The target is a dihydrofolate reductase family protein from the Terrabacteria group.

Target sequence: MTEHRTAGRRVVANIGLSMDGYYRRAGNEGIGHLADAEVGYDQIVRTIETATTAVLGRVNAEEFLVWWPSVIGTGKVDPRDEAFARWLVAAEKVVLSSTLTASPWQGVQIVNAPAIDVINALRSDGEGDILIAWSASVIKALLAEDAIDRLNLVVAPVLGGNGHRLFDDDNPLTDWERVHHATSSPGVIALTYDRRR

Starting minibinder sequence: SENLTDEERAERRAEMLELTKKILKWLDDNPEKMLPGMTSIVPDLFDKIMDGELNPDEAFEEFKKEYKKEEKKEKKKKKKS

Predicted structure:
């Protein structure tokens, strides 16, 4: 069943946040480990069911492309994490960087261009969703251009207080439809919002 | 990390892989232990390796310390629930 037409691929962004919208605290401490919950794992599985391309910032790529291939077949991670790892290895991978001069990873394209230009090229070629995979800088650039079709958020039950916010004050006002929500221990909320155009 | 040459970045990636191997070996040696998901402490340690703050041995010791903290938190949650 092909419920989604592929005329213009859908851009999906996944990221974890504090309740007050931070993806990283001051002092560079991540928020993601506080959102490790059943609903987050389930959201990942639903995301990779339709996604075929991963778009990553350089910092995120350095971590993802070492860690995820290494956990496949170990039996030491949640099966939903292993499913993501296998998906990531198989997916088309595009890394946005102004500082890498050549790809250090086989089968990975390095692109030094504005995120919006990369996304527009990907939308016009190929099929399946384009996943902006936990890469806050790329997500922020695309939000500024109103270029994200689906936001998958996992909200941890903490207030960050300061640090790095995902949502900038000068972003345009946009309307979104909540198409999925779920909660699990220890008070984590998974939210999916589709851009209402 | 933006000051690194391509050769230095490659060295840092190899150190990150070494940390990963140490973690997986440790977990294989302790069959009752499981990794948390990608939202765990590993990304923070990878950042420290990339920045030259820790070598793989130092990062692995920090991983074990942070893992023990997470184990204590999980035990407290079970007692409260």
């Amino acid at each position: 069943m092909t419920e989604h037409r592929t005329a213009g691929r859908r851009v999906v962004a996944n990221i974890g946040l504090s309740m007050d919208g931070y993806y990283r605290r001051a002092g560079n401490e991540g928020i993601g480990h506080l959102a490790d919950a059943e609903v987050g794992y389930d959201q990942i599985v639903r995301t990779i069911e339709t996604a075929t391309t991963a778009v990553l910032g350089r910092v995120n790529a350095e971590e993802f492309l070492v860690w995820w291939p290494s956990v496949i077949g170990t039996g030491k991670v949640d099966p939903r994490d292993e499913a993501f790892a296998r998906w990531l290895v198989a997916a088309e991978k595009v890394v946005l960087s102004s500082t890498l001069t050549a790809s250090p990873w086989q089968g990975v394209q390095i692109v030094n261009a504005p995120a919006i230009d990369v996304i527009n090229a990907l939308r016009s070629d190929g099929e399946g969703d384009i996943l902006i995979a936990w890469s806050a800088s790329v997500i922020k650039a695309l939000l500024a251009e109103d270029a994200i079709d689906r936001l998958n958020l996992v909200v941890a039950p903490v207030l960050g207080g300061n640090g790095h916010r995902l949502f900038d004050d000068d972003n345009p006002l946009t309307d979104w439809e909540r198409v999925h929500h779920a909660t699990s221990s220890p008070g984590v909320i998974a939210l999916t919002y589709d851009r209402r155009r | 990390s933006e000051n690194l040459t391509d050769e230095e970045r490659a060295e840092r990636r190899a150190e990150m892989l070494e940390l990963t191997k140490k973690i997986l070996k440790w977990l294989d040696d302790n069959p009752e232990k499981m990794l948390p998901g990608m939202t765990s402490i590993v990304p923070d340690l990878f950042d420290k390796i990339m920045d030259g703050e820790l070598n793989p041995d130092e990062a692995f010791e920090e991983f074990k310390k942070e893992y023990k903290k997470e184990e204590k938190k999980e035990k407290k949650k079970k007692k409260k629930s």

All structures and effects on binding described here come from computation and not from experiment.

The R13F variant is predicted to engage the target far less strongly than the incumbent, here the starting design. In the binder's first helix, R13 lies against target E62 and P104 and forms a salt bridge with E62. Phenylalanine keeps both neighbors and reaches target V66 and W105, but cannot pair with a charge, and binder L24 loses target T74. The added nonpolar contact seems a poor exchange for the salt bridge.

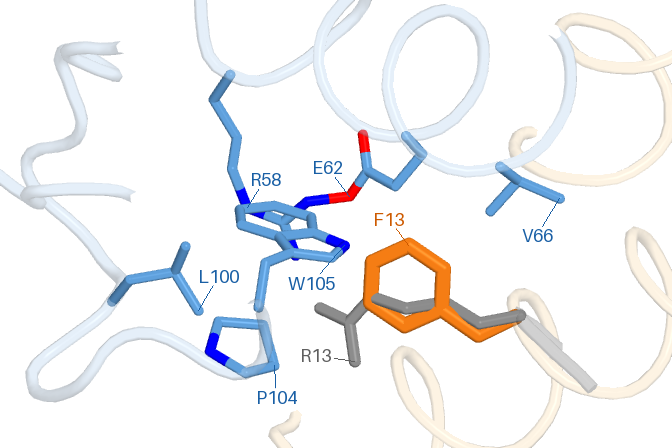
R13F near target E62, V66, P104 and W105, with the old side chain in gray, the new one in orange and target residues in blue. Each close-up shows one of several predicted models, with close polar atoms joined by dashes; a bond that most other predictions lack is treated as absent in the text.

Candidate D28E is computed to be roughly affinity-preserving. This helix 1 position only grazes target K76 with either acid, so the extra methylene finds no new interaction. The incumbent stays.

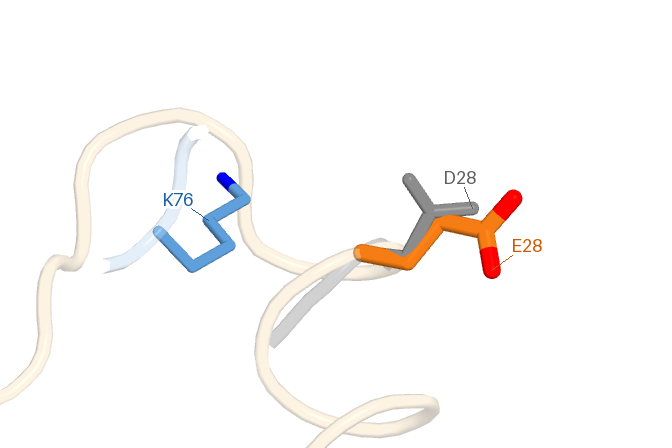
D28E beside target K76.

Against the target, F46K makes for a far worse predicted binder. F46, in helix 2, rests on target E63, V66 and W67, while the lysine candidate cannot be placed reliably. A flexible, charged side chain probably cannot replace a ring on this largely nonpolar patch, even with E63 nearby.

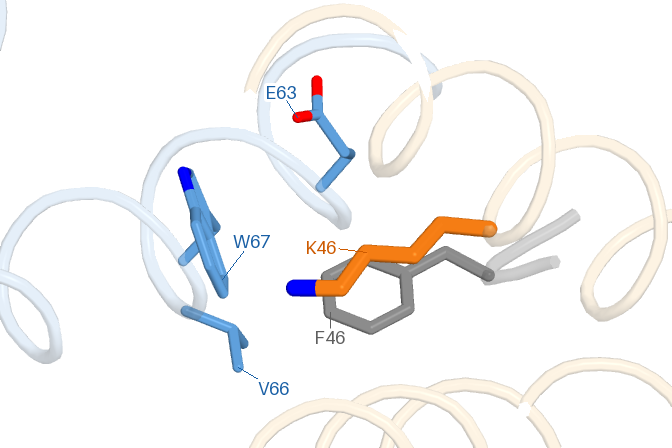
F46K with target E63, V66 and W67.

With D47V, predicted binding holds about level. The helix 2 aspartate pairs with target R24 but also sits near the like charge of target E63. Valine gives up both and touches target N28, so lost attraction and relieved repulsion may cancel. D47 is retained.

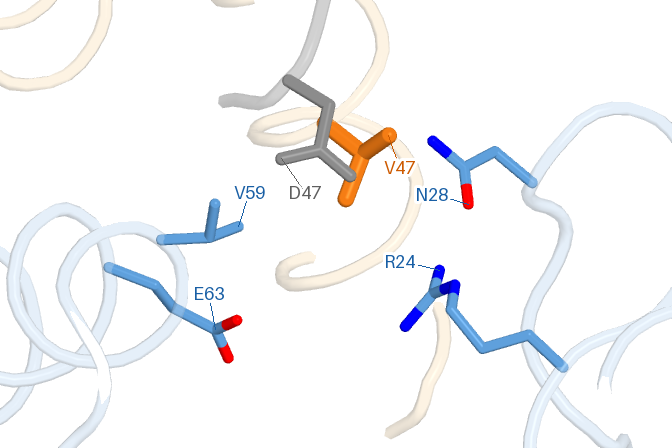
D47V among target R24, N28, V59 and E63.

The M16Y/L35I/T39H candidate is expected to bind much more weakly than the incumbent. Originally, binder M16 contacts target V66, loop residue L35 nestles against target W67 and V77 with a backbone hydrogen bond to K76, and T39 bonds backbone to backbone with target H33. No dependable pose emerges afterward. Larger rings or a β-branch in the loop could disturb the fit, but no single substitution can be blamed.

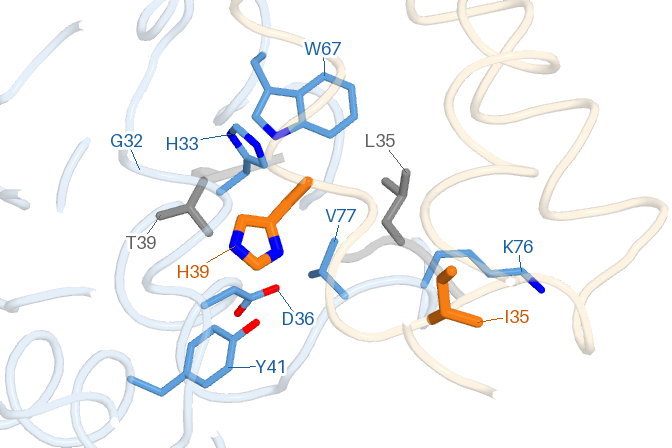
T39H and L35I laid onto the earlier design's pose, near target H33, W67, K76 and V77.

Variant S40G is modelled as affinity-enhancing. Serine and glycine at this helix 2 position both just brush target H33, so the contacts do not explain the gain. Glycine may give the backbone more room or freedom. This candidate becomes the incumbent.

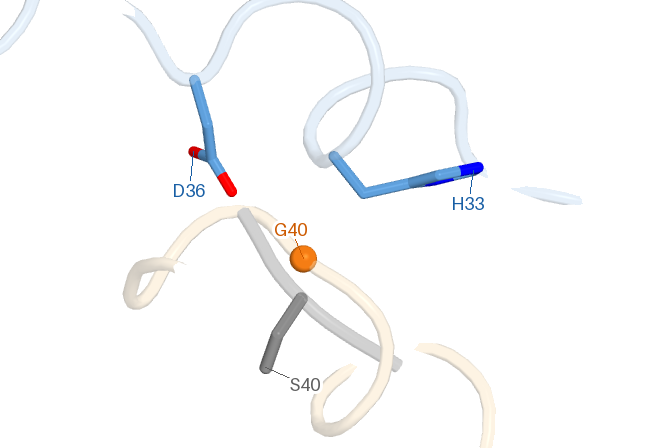
S40G near target H33 and D36.

D6P yields a worse binder in the prediction. D6, in helix 1, hydrogen-bonds to target T101, whereas proline makes no lasting contact. The salt bridge from binder D44 to target R24 also disappears. Losing these polar links may account for the decline, and proline can additionally strain a helix.

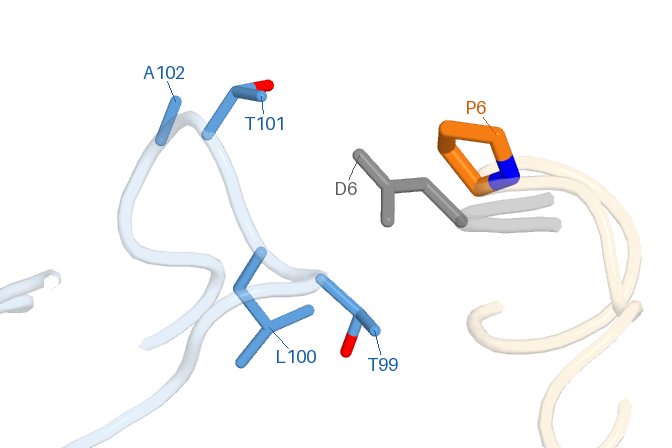
D6P beside target T99, L100, T101 and A102.

For M38I, computed binding worsens sharply. The helix 2 methionine leans on target W68, but isoleucine only skims W67. Binder M16 and L17 lose their respective contacts with target E63 and V66, and the D44 bridge to target R24 breaks. These scattered losses suggest that the shorter, branched side chain shifts how the whole binder sits.

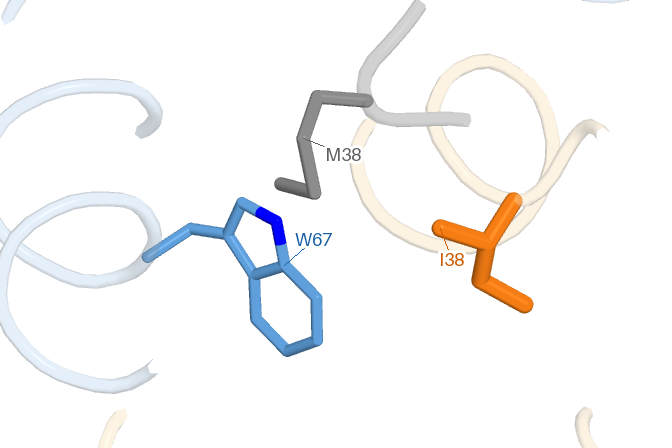
M38I near target W67, with the old binder laid onto the new pose.

The S1Q variant is predicted to engage the target about as strongly as the incumbent does. Neither side chain at the binder's N-terminus has a stable target partner, and the substitution is not kept.

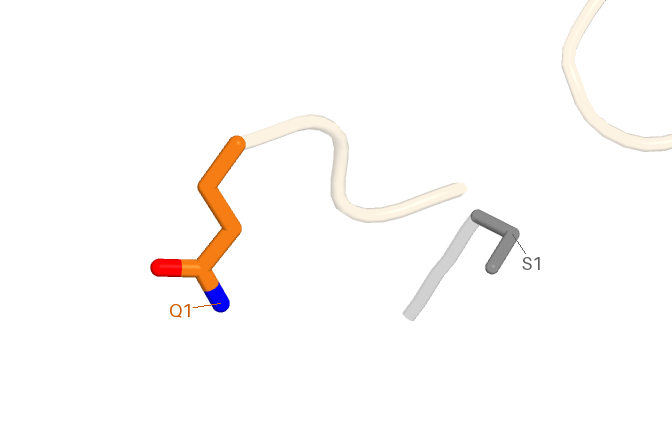
S1Q, with the old binder laid onto the new pose and no target residue close enough to draw.

D28E, now on the S40G background, is computed to be affinity-lowering. Either acid again makes only glancing contact with target K76. Elsewhere, binder E2 gains a salt bridge to target R58 and binder M16 loses target E63. Nothing at position 28 itself explains the drop.

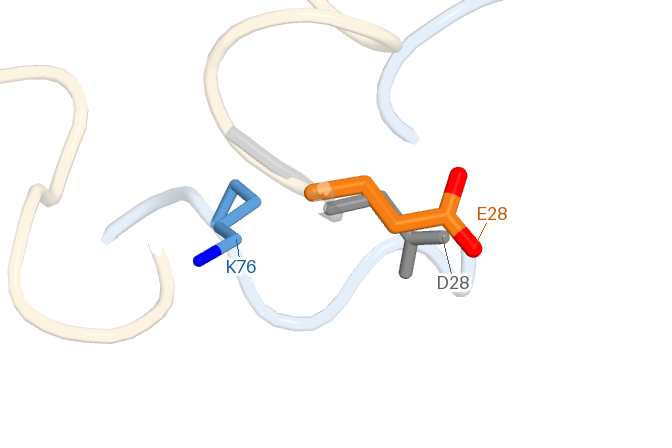
D28E and target K76.

Against the target, L35Q/G37Y/D47Q makes for a much poorer modelled binder. In the incumbent, L35 sits against target W67 and V77, G37 lightly touches target D36, Y41 and D81, and D47 pairs with target R24. The candidate has no trustworthy pose. Since valine is tolerated at 47, suspicion falls on the loop, where glutamine removes hydrophobic surface and tyrosine may crowd the target, but the effects are not separated.

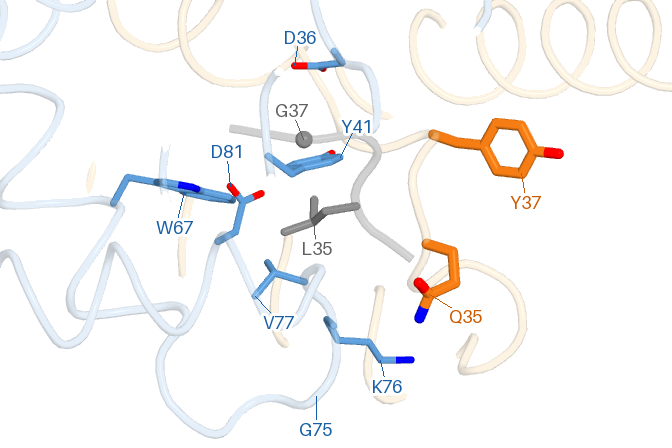
L35Q and G37Y laid onto the earlier design's pose, near target D36, Y41, W67, V77 and D81.

With P43F, predicted binding improves. The helix 2 proline hardly reaches target E63, while phenylalanine settles against target E63, F64, W67 and W68. Binder T39 gains contact with target W68 and a hydrogen bond to D81, and the backbone of binder G40 bonds to target D36. Filling this aromatic site apparently outweighs the loss of binder L24's contact with target T74 and of binder D44's links to target R24 and G30. P43F joins S40G in the incumbent.

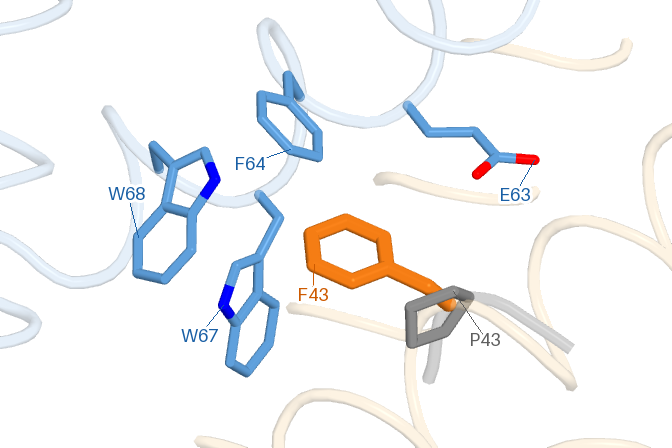
P43F with target E63, F64, W67 and W68.

The D28E/E32K/M50R variant is expected to engage the target more strongly than the incumbent does. E28 now lies along target K76 and forms a salt bridge with it. Loop position 32, previously without a steady partner, hydrogen-bonds to K76 through its backbone. In helix 2, M50's contact with target E62 gives way to R50 resting on target V59 and pairing with E63.

Contacts nearby also rearrange: binder I23 and M34 pick up target W67 as L35 leaves it, and binder L27 and K33 lose their backbone bonds to target K76, though K33 now rests against it. Better charge pairing is a plausible cause of the gain, but D28E alone does not help on earlier backgrounds and the other substitutions are not isolated. All three are carried forward.

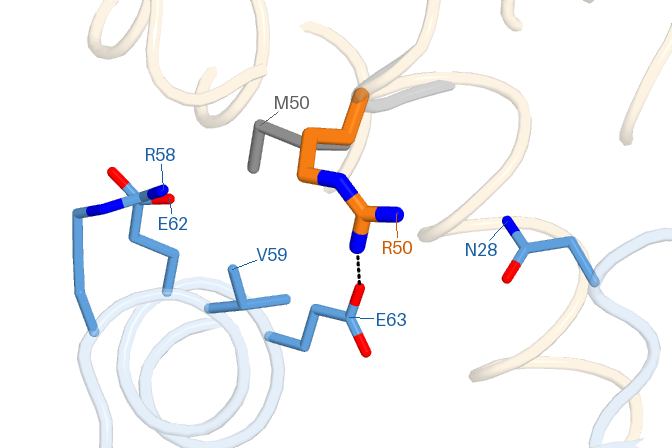
M50R among target R58, V59, E62 and E63.

Candidate E2D is modelled as essentially affinity-preserving. Near the binder's N-terminus, glutamate grazes target R58 and T99, while aspartate forms a salt bridge with R58. An ion pair on a presumably mobile, exposed tail may be worth little, and E2 stays.

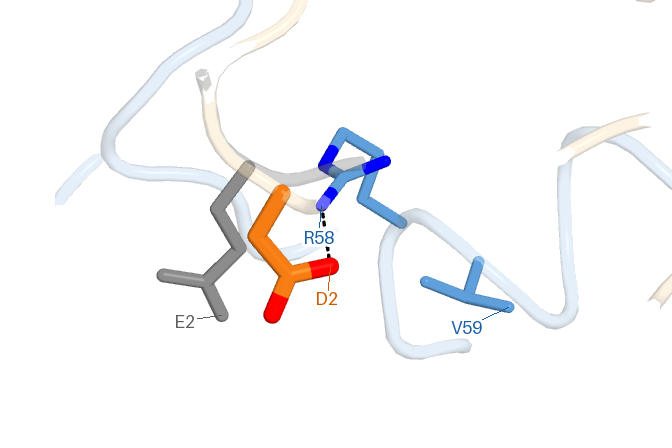
E2D near target R58 and V59.

K77N leaves the predicted quality of the binder about unchanged. The helix 3 lysine makes only marginal contact with target S185, so asparagine has little to lose in letting go. The incumbent is unaltered.

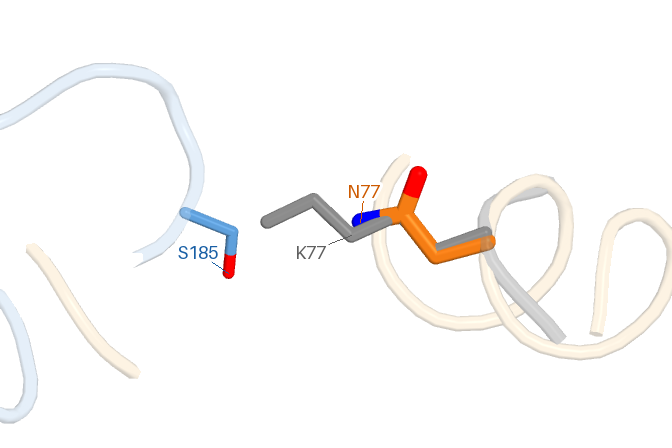
K77N near target S185.

For D44N, computed binding holds at about the same level. The helix 2 aspartate is by now only loosely in touch with target G30 and H33. Asparagine lies against G30 and hydrogen-bonds to its backbone and to H33. These bonds may simply replace ones to water, and the substitution is not adopted.

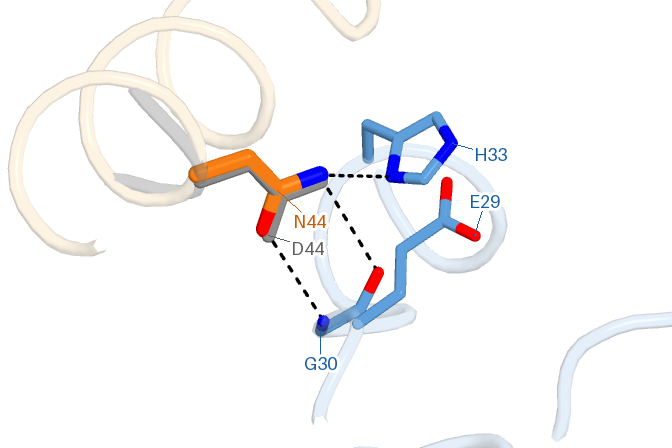
D44N beside target E29, G30 and H33.

The best design is D28E/E32K/S40G/P43F/M50R. It is predicted to bind far better than the starting design, and its interface is modelled with confidence.

Final sequence: SENLTDEERAERRAEMLELTKKILKWLEDNPKKMLPGMTGIVFDLFDKIRDGELNPDEAFEEFKKEYKKEEKKEKKKKKKS

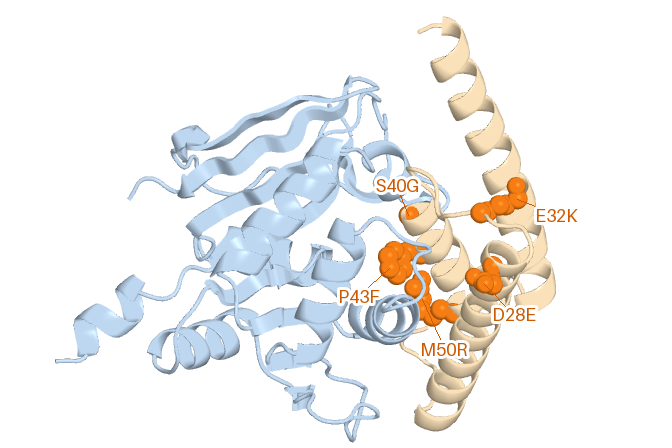
The final complex, with the target in pale blue, the binder in pale orange and the side chains that differ from the start as orange spheres.

The predictions favor a binder that covers the target helix spanning E63 to W68 with nonpolar side chains. Phenylalanines at binder positions 43 and 46 are central, supported by M16, L17, T20, I23, M34, T39 and V42. Around this core, they favor complementary polar groups: binder R13 at target E62, binder D6 at target T101 and, on evidence from a combined candidate only, binder R50 at target E63 and E28 at target K76. The binder loop also holds K76 through backbone bonds at positions 32 and 34. Glycine is preferred to serine at binder position 40, and methionine to isoleucine at 38.

The predictions argue against lysine at binder position 46, phenylalanine at 13 and proline at 6, and suggest caution with combined substitutions in and around positions 35 to 39. Binder positions 1, 2, 44, 47 and 77 tolerate the substitutions tried, but an extra salt bridge or hydrogen bond at these margins brings no clear predicted gain.